# Mutating a minibinder against an ArnR1-like winged helix protein

The target is an ArnR1-like winged helix-turn-helix domain-containing protein from a Candidatus Bathyarchaeota archaeon: MMKALLEFLSSGKRRSRLEIYMDVLRIIGSGVNKPTRIMFAANLSWRALKEIIADLERSGLIECKNVKDHTRIFITDKGRLVLRNLEAISAELVMLNAAPSMQFKQLANRRMLNEYGKY

The starting binder has 63 residues: PTLAEQFEAVVAQFGGVDNDEAPYKLIAIMNEMEDVLAKGESDAVKRRVIRKLEALRDRWVPQ

Backbone model:
């Protein structure tokens, strides 16, 4: 119970599922089409990458093609639109978090989270 | 480190390789390790898969 609460408070160190989708879409949209290259660029395990790719393909944001017996992954028009909208929203939220309190909190947060979050 | 962690450390060494043949073989070995881990196979089996990956690394990753 208490340990689970402390892990929740520390979750800001890990990328959210949404951030991972954005990272992967961004990588594919930049022209990275080989699954292992996407895996390395997104800093994901192979299993995690396969789950993300399945989700994105099911939603129509990417498509997977077999090119000379190798899977190649491409962003769709829908995927480009969704990524652009997510980037725009993310940019607004980053500007809010870049306020002086965010900068001050970032410097103290590494040490204070260790003290308070231990929580 | 655990054998799964050792496996992932060797996988990471392929991150700098731009070789179209290695990705296919790497994917096959990663799928094999996932299956081995899901089935709860022995450490001997896991080490065998790690050796396959290390052999691939030795052929495709500059030392």
């Amino acid at each position: 119970m208490m340990k689970a609460l402390l892990e929740f408070l520390s979750s800001g160190k890990r990328r959210s599922r949404l951030e991972i989708y954005m990272d992967v879409l961004r990588i594919i949209g930049s022209g990275v089409n080989k699954p292992t290259r996407i895996m390395f660029a997104a800093n994901l395990s192979w299993r995690a990458l396969k789950e993300i790719i399945a989700d994105l393909e099911r939603s129509g944001l990417i498509e997977c093609k077999n090119v000379k017996d190798h899977t190649r992954i491409f962003i769709t028009d829908k995927g480009r639109l969704v990524l652009r909208n997510l980037e725009a929203i993310s940019a607004e939220l980053v500007m809010l978090n870049a306020a002086p309190s965010m900068q001050f909190k970032q410097l103290a947060n590494r040490r204070m989270l260790n003290e308070y979050g231990k929580y | 480190p655990t054998l799964a962690e050792q496996f992932e450390a060797v996988v990471a060494q392929f991150g700098g390789v731009d070789n179209d043949e290695a990705p296919y073989k790497l994917i096959a070995i990663m799928n094999e390790m996932e299956d081995v881990l899901a089935k709860g196979e022995s450490d001997a089996v896991k080490r065998r898969v790690i050796r396959k990956l290390e052999a691939l690394r030795d052929r495709w990753v500059p030392q």

The site runs from the target's T36, R37, M39 and F40 to W46, R47 and K50, all helical, with loop residue K34 and strand residue H70 alongside. Two binder helices and their connecting loop cover it. All structures and outcomes here are computed predictions, not measurements. Each variant is built on, and compared with, the best design so far, called the reference.

## M30->F

The binder's M30, in helix 2, rests against the target's M39 and W46. With phenylalanine there, the variant ranks far lower, and the model cannot place it reliably. A rigid ring probably fits poorly where flexible methionine can bend around the two target side chains.

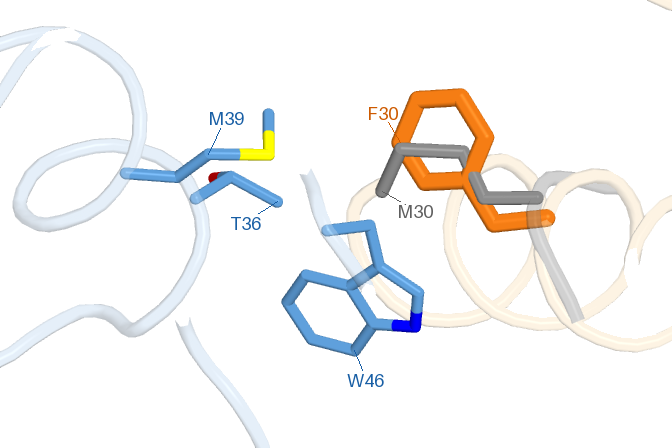
M30->F overlaid on the reference pose near T36, M39 and W46, with the old side chain gray, the new one orange and target residues blue. Throughout, dashed lines are the polar contacts of just the one model drawn; some don't hold up in repeat predictions, and the text doesn't count them.

## E34->K

One turn further along, the binder's E34 forms a salt bridge with the target's K50, lies against R47 and hydrogen bonds to its backbone. Reversing the charge makes the design much less likely to bind, by the model. No dependable pose emerges, plausibly because lysine removes the salt bridge and faces two positive side chains.

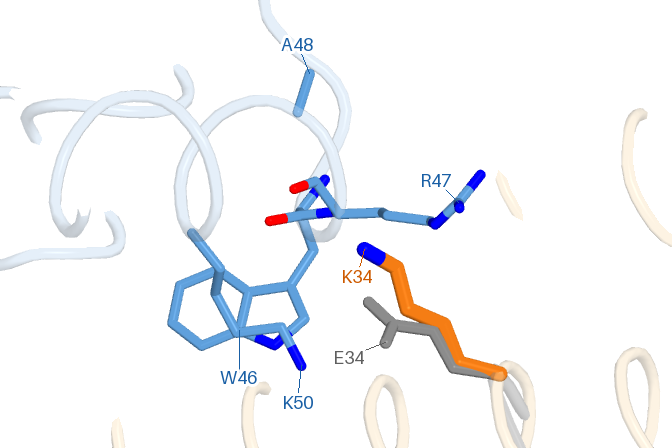
E34->K overlaid on the reference pose, with target W46, R47, A48 and K50.

## E34->D

Aspartate keeps the charge with which the binder's E34 meets R47 and K50, but is one methylene shorter. This variant scores above the starting design and becomes the reference. D34 retains only the K50 salt bridge, so the R47 contacts appear dispensable. Perhaps the shorter side chain presents its charge with less freedom to wander.

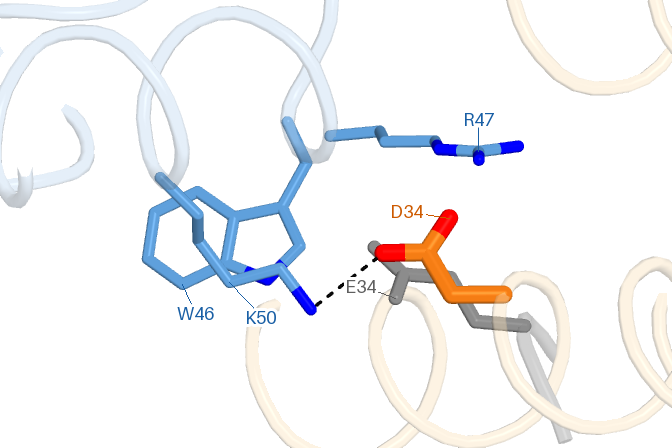
E34->D beside target W46, R47 and K50.

## N31->D

The binder's N31, in helix 2, hydrogen bonds to the target's W46 and K50. Exchanging its amide for a carboxylate leaves the ranking about level, and N31 stays. D31 keeps the W46 bond and makes a salt bridge with K50. Since D34 already pairs with that lysine, a second charge may add little.

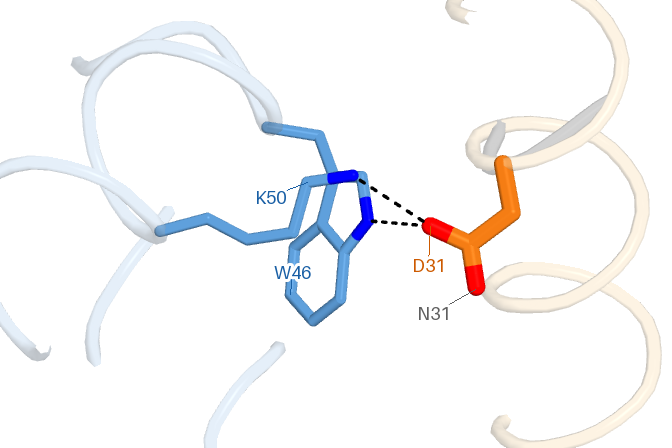
N31->D with target W46 and K50.

## Y24->D

Near the start of helix 2, the binder's Y24 leans on the target's H70. With aspartate in its place, the design scores about the same, and the reference is unchanged. D24 still touches H70 and adds a hydrogen bond to it, while binder F14 loses its backbone bond to R37. The aromatic ring seems replaceable.

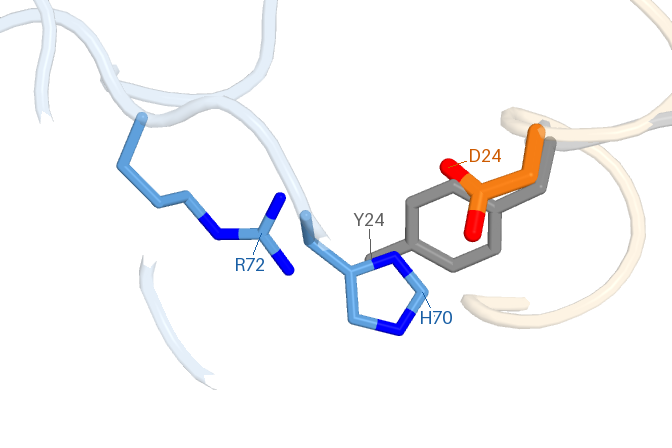
Y24->D near target H70 and R72.

## Y24->F

This mutation removes only the hydroxyl from the binder tyrosine that contacts H70. The modelled interface deteriorates sharply. F24 still meets H70, but binder F14 and G15 both lose their backbone hydrogen bonds to R37. Given the aspartate result, the position may prefer a polar group, although the local contacts do not explain the more distant losses.

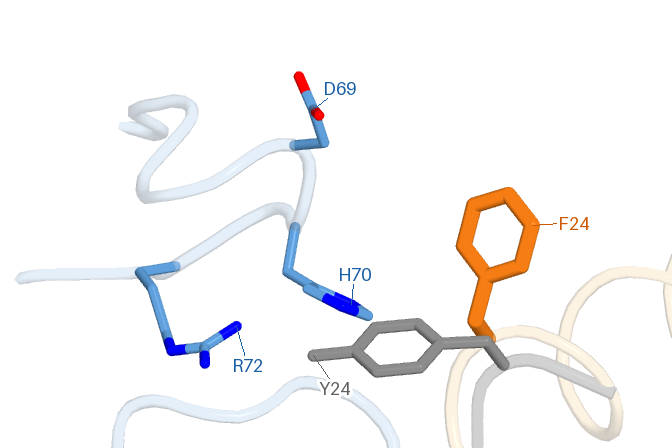
Y24->F with target D69, H70 and R72.

## V11->A

In helix 1, the binder's V11 sits against the target's F40. Trimming it to alanine gives a variant far inferior by the score. A11 only grazes the ring, which suggests that valine's two methyl groups supply important hydrophobic cover for F40.

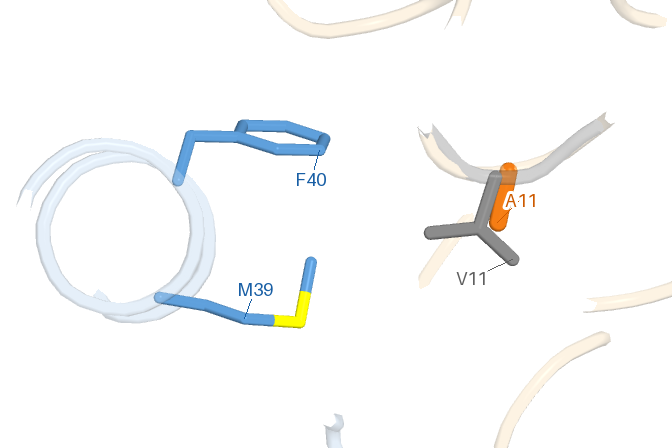
V11->A beside target M39 and F40.

## N31->W/D34->W

The binder's N31 hydrogen bonds to W46 and K50, and its D34 pairs with K50. With tryptophan at both positions, the design ranks far below the reference and has no trustworthy pose. Lost polar partners and added bulk are both plausible causes, and the two mutations cannot be judged separately.

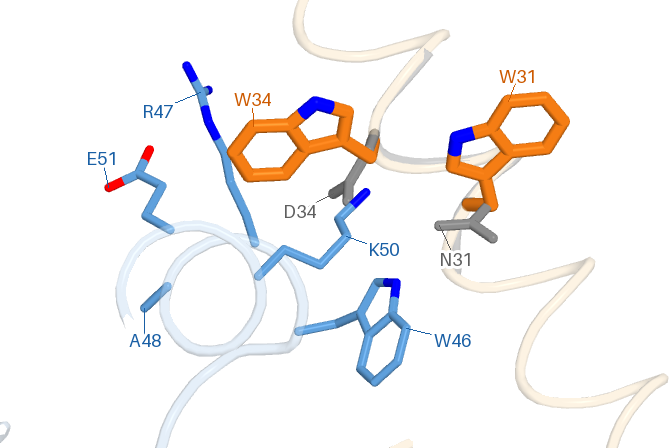
N31->W/D34->W overlaid on the reference pose, with target W46, R47, A48, K50 and E51.

## F14->M/L26->Q

The binder's F14 in helix 1 and L26 in helix 2 both contact the target's F40, and the F14 backbone also bonds to R37. The double mutant scores far below the reference. M14 makes no persistent target contact, and Q26 lies against T36. Binder V11 gains contact with M39 and D20 a backbone bond to H70, evidently without compensating. Uncovering F40 is a likely cost, though neither mutation is isolated.

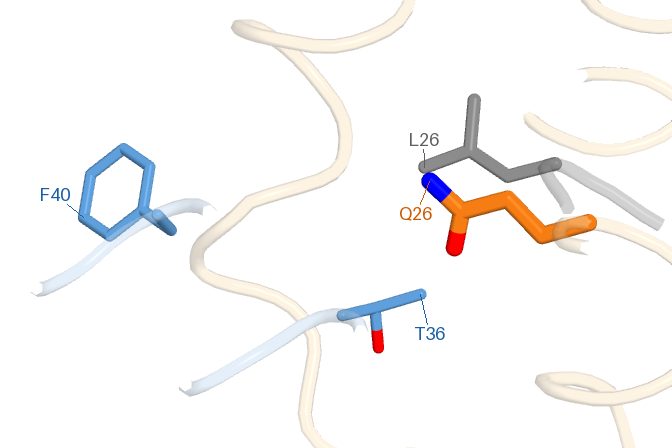
The L26->Q mutation of this pair, with target T36 and F40.

## G15->A

At the end of helix 1, the binder's G15 hydrogen bonds through its backbone to the target's R37. Adding a methyl group improves the modelled interface, and A15 is carried forward. It keeps the R37 bond and now reaches F40, while binder L26 slips away from that ring. The methyl probably fills a small gap, and alanine's greater helix propensity may also help.

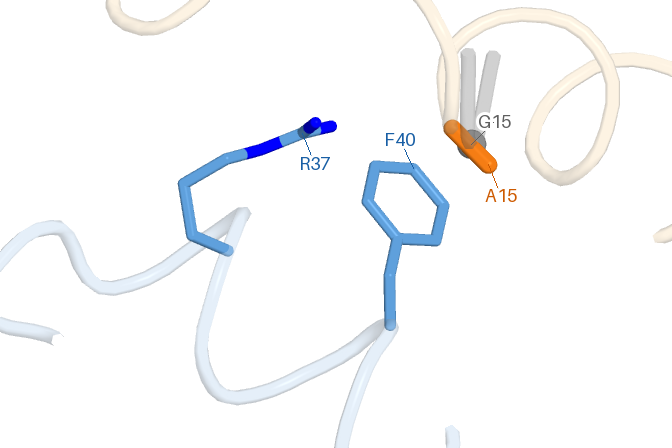
G15->A with target R37 and F40.

## A15->L

Leucine enlarges the binder's A15, which touches F40 and bonds to R37 through its backbone. The variant is much less likely to bind, by the model. L15 makes the same contacts, so they do not explain the drop. One possibility is that the space beside F40 takes a methyl comfortably but strains around a larger group.

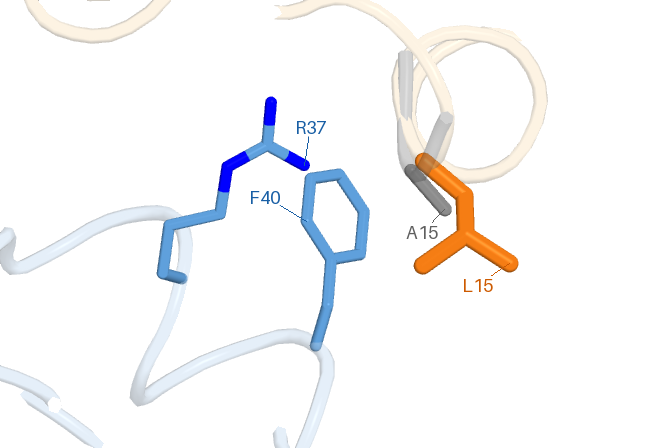
A15->L with target R37 and F40.

## L26->D/M30->I

The binder's L26 now only brushes the target's T36 and F40, while M30 lies against M39 and W46. Changing both gives a design that ranks far lower, with its placement on the target uncertain. Aspartate brings charge to a hydrophobic patch, and branched isoleucine lacks methionine's reach. Either or both could be responsible.

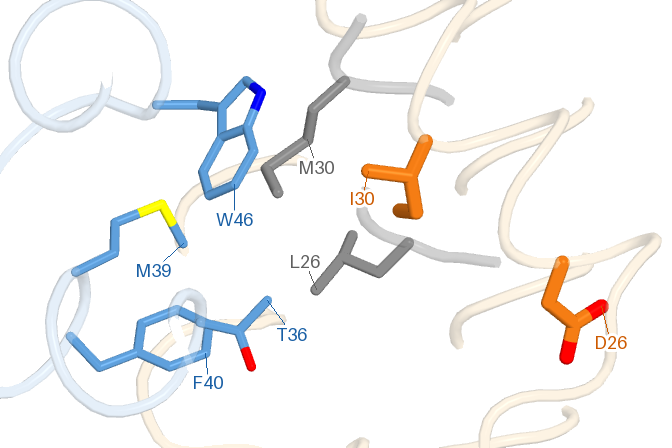
L26->D/M30->I overlaid on the reference pose, with target T36, M39, F40 and W46.

## E8->I

The binder's E8, in helix 1, makes only glancing contact with S45 in a target loop. The isoleucine variant is greatly inferior by the score, and the model finds no convincing pose. So slight a contact cannot account for this. A branched hydrophobic residue may simply suit this edge of the interface, or the helix itself, poorly.

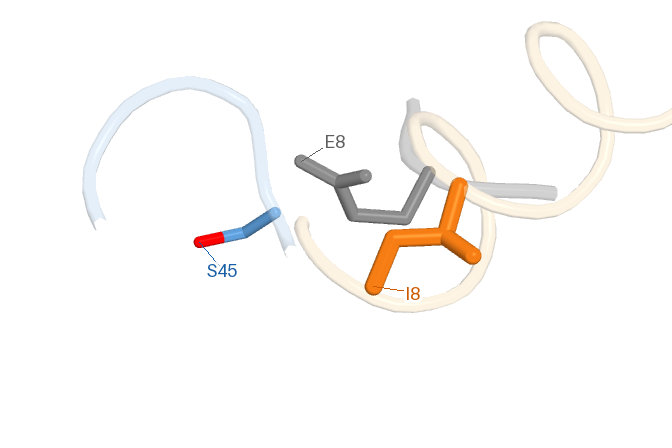
E8->I overlaid on the reference pose, near target S45.

## V17->L

In the loop between the helices, the binder's V17 hydrogen bonds through its backbone to the target's R37. Leucine leaves the modelled interface essentially unchanged, and valine is retained. L17 makes the same bond, as one might expect when the main chain does the work.

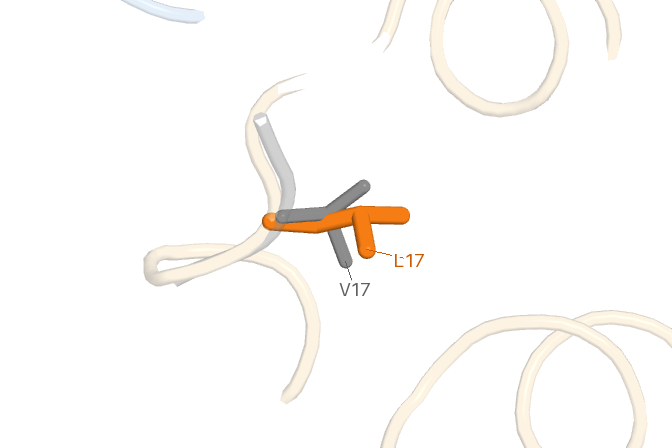
V17->L, with no target residue close enough to be drawn.

## A38->E

The binder's A38, further along helix 2, has no consistent contact with the target. With glutamate there, the design scores below the reference. E38 just reaches the target's R47 but forms no salt bridge. The new charge apparently earns little, though the contacts leave the decline unexplained.

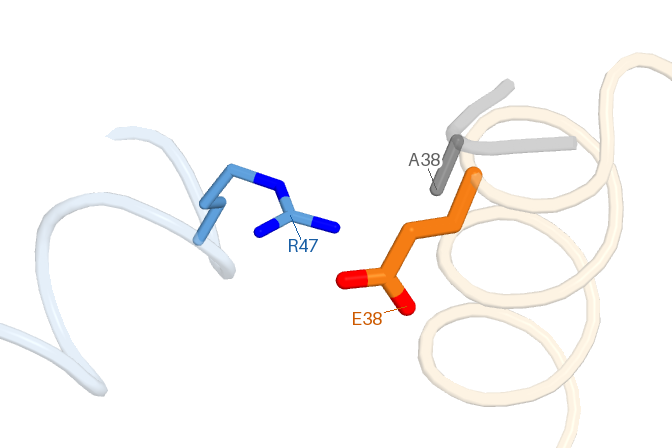
A38->E near target R47.

## P23->D/Y24->K

Early in helix 2, the binder's P23 by now only skims the target's T36, while Y24 rests on H70. This double mutant ranks higher and becomes the reference. D23 nestles against T36, hydrogen bonds to it and forms a salt bridge with R37, whereas K24 has no lasting target contact. Nearby, binder D18 gains a salt bridge with the target's K34 and contact with R37, and D20 meets H70. Acidic residues engaging this basic patch are a plausible explanation, but neither mutation is tested alone.

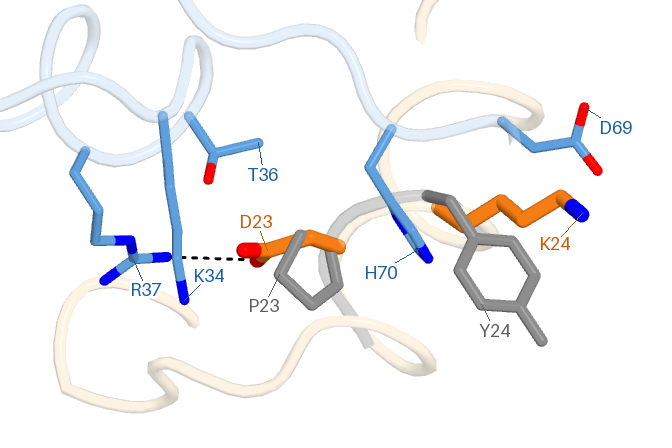
P23->D/Y24->K with target K34, T36, R37, D69 and H70.

## E8->Q

Glutamine preserves the shape of the binder's E8, at the fringe of the target's S45, while removing its charge. The variant ranks about even with the reference, so E8 stays. Q8 touches S45 just as lightly. Taken with isoleucine, this suggests that polarity or an unbranched shape matters here more than charge.

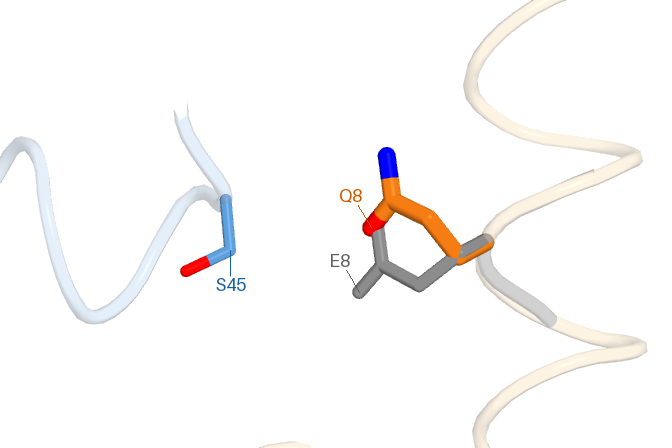
E8->Q near target S45.

## What the target wants from a binder

The best design carries G15->A/P23->D/Y24->K/E34->D: PTLAEQFEAVVAQFAGVDNDEADKKLIAIMNEMDDVLAKGESDAVKRRVIRKLEALRDRWVPQ

It ranks far above the starting design, and its interface is predicted with confidence.

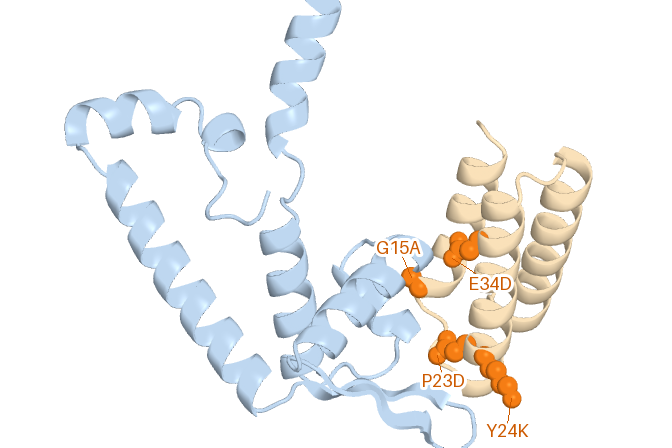
The final complex, with the target pale blue, the binder pale orange and the side chains that differ from the start as orange spheres.

The predictions favor a closely fitted hydrophobic center. Binder V11, F14 and A15 cover the target's F40, with alanine preferred to both glycine and leucine at 15. Binder I27 lies on T36 and W46, and flexible M30 on M39 and W46.

Around this center, they favor acidic and polar partners for the target's basic residues. R37 bonds to the binder backbone at 14, 15 and 17 and pairs with D23. Binder D18 and D20 pair with the target's K34, and D20 also with R72. On the other side, K50 takes a short acid at binder position 34, while asparagine or aspartate at 31 serves both K50 and W46. Polar residues appear to suit binder positions 8 and 24.

The changes to avoid, by the model, are a positive charge facing K50, a ring at 30, paired tryptophans at 31 and 34, less cover over F40, isoleucine at 8 and phenylalanine at 24. Extra negative charge is not enough by itself: it is neutral in effect at 31 and unfavorable at 38.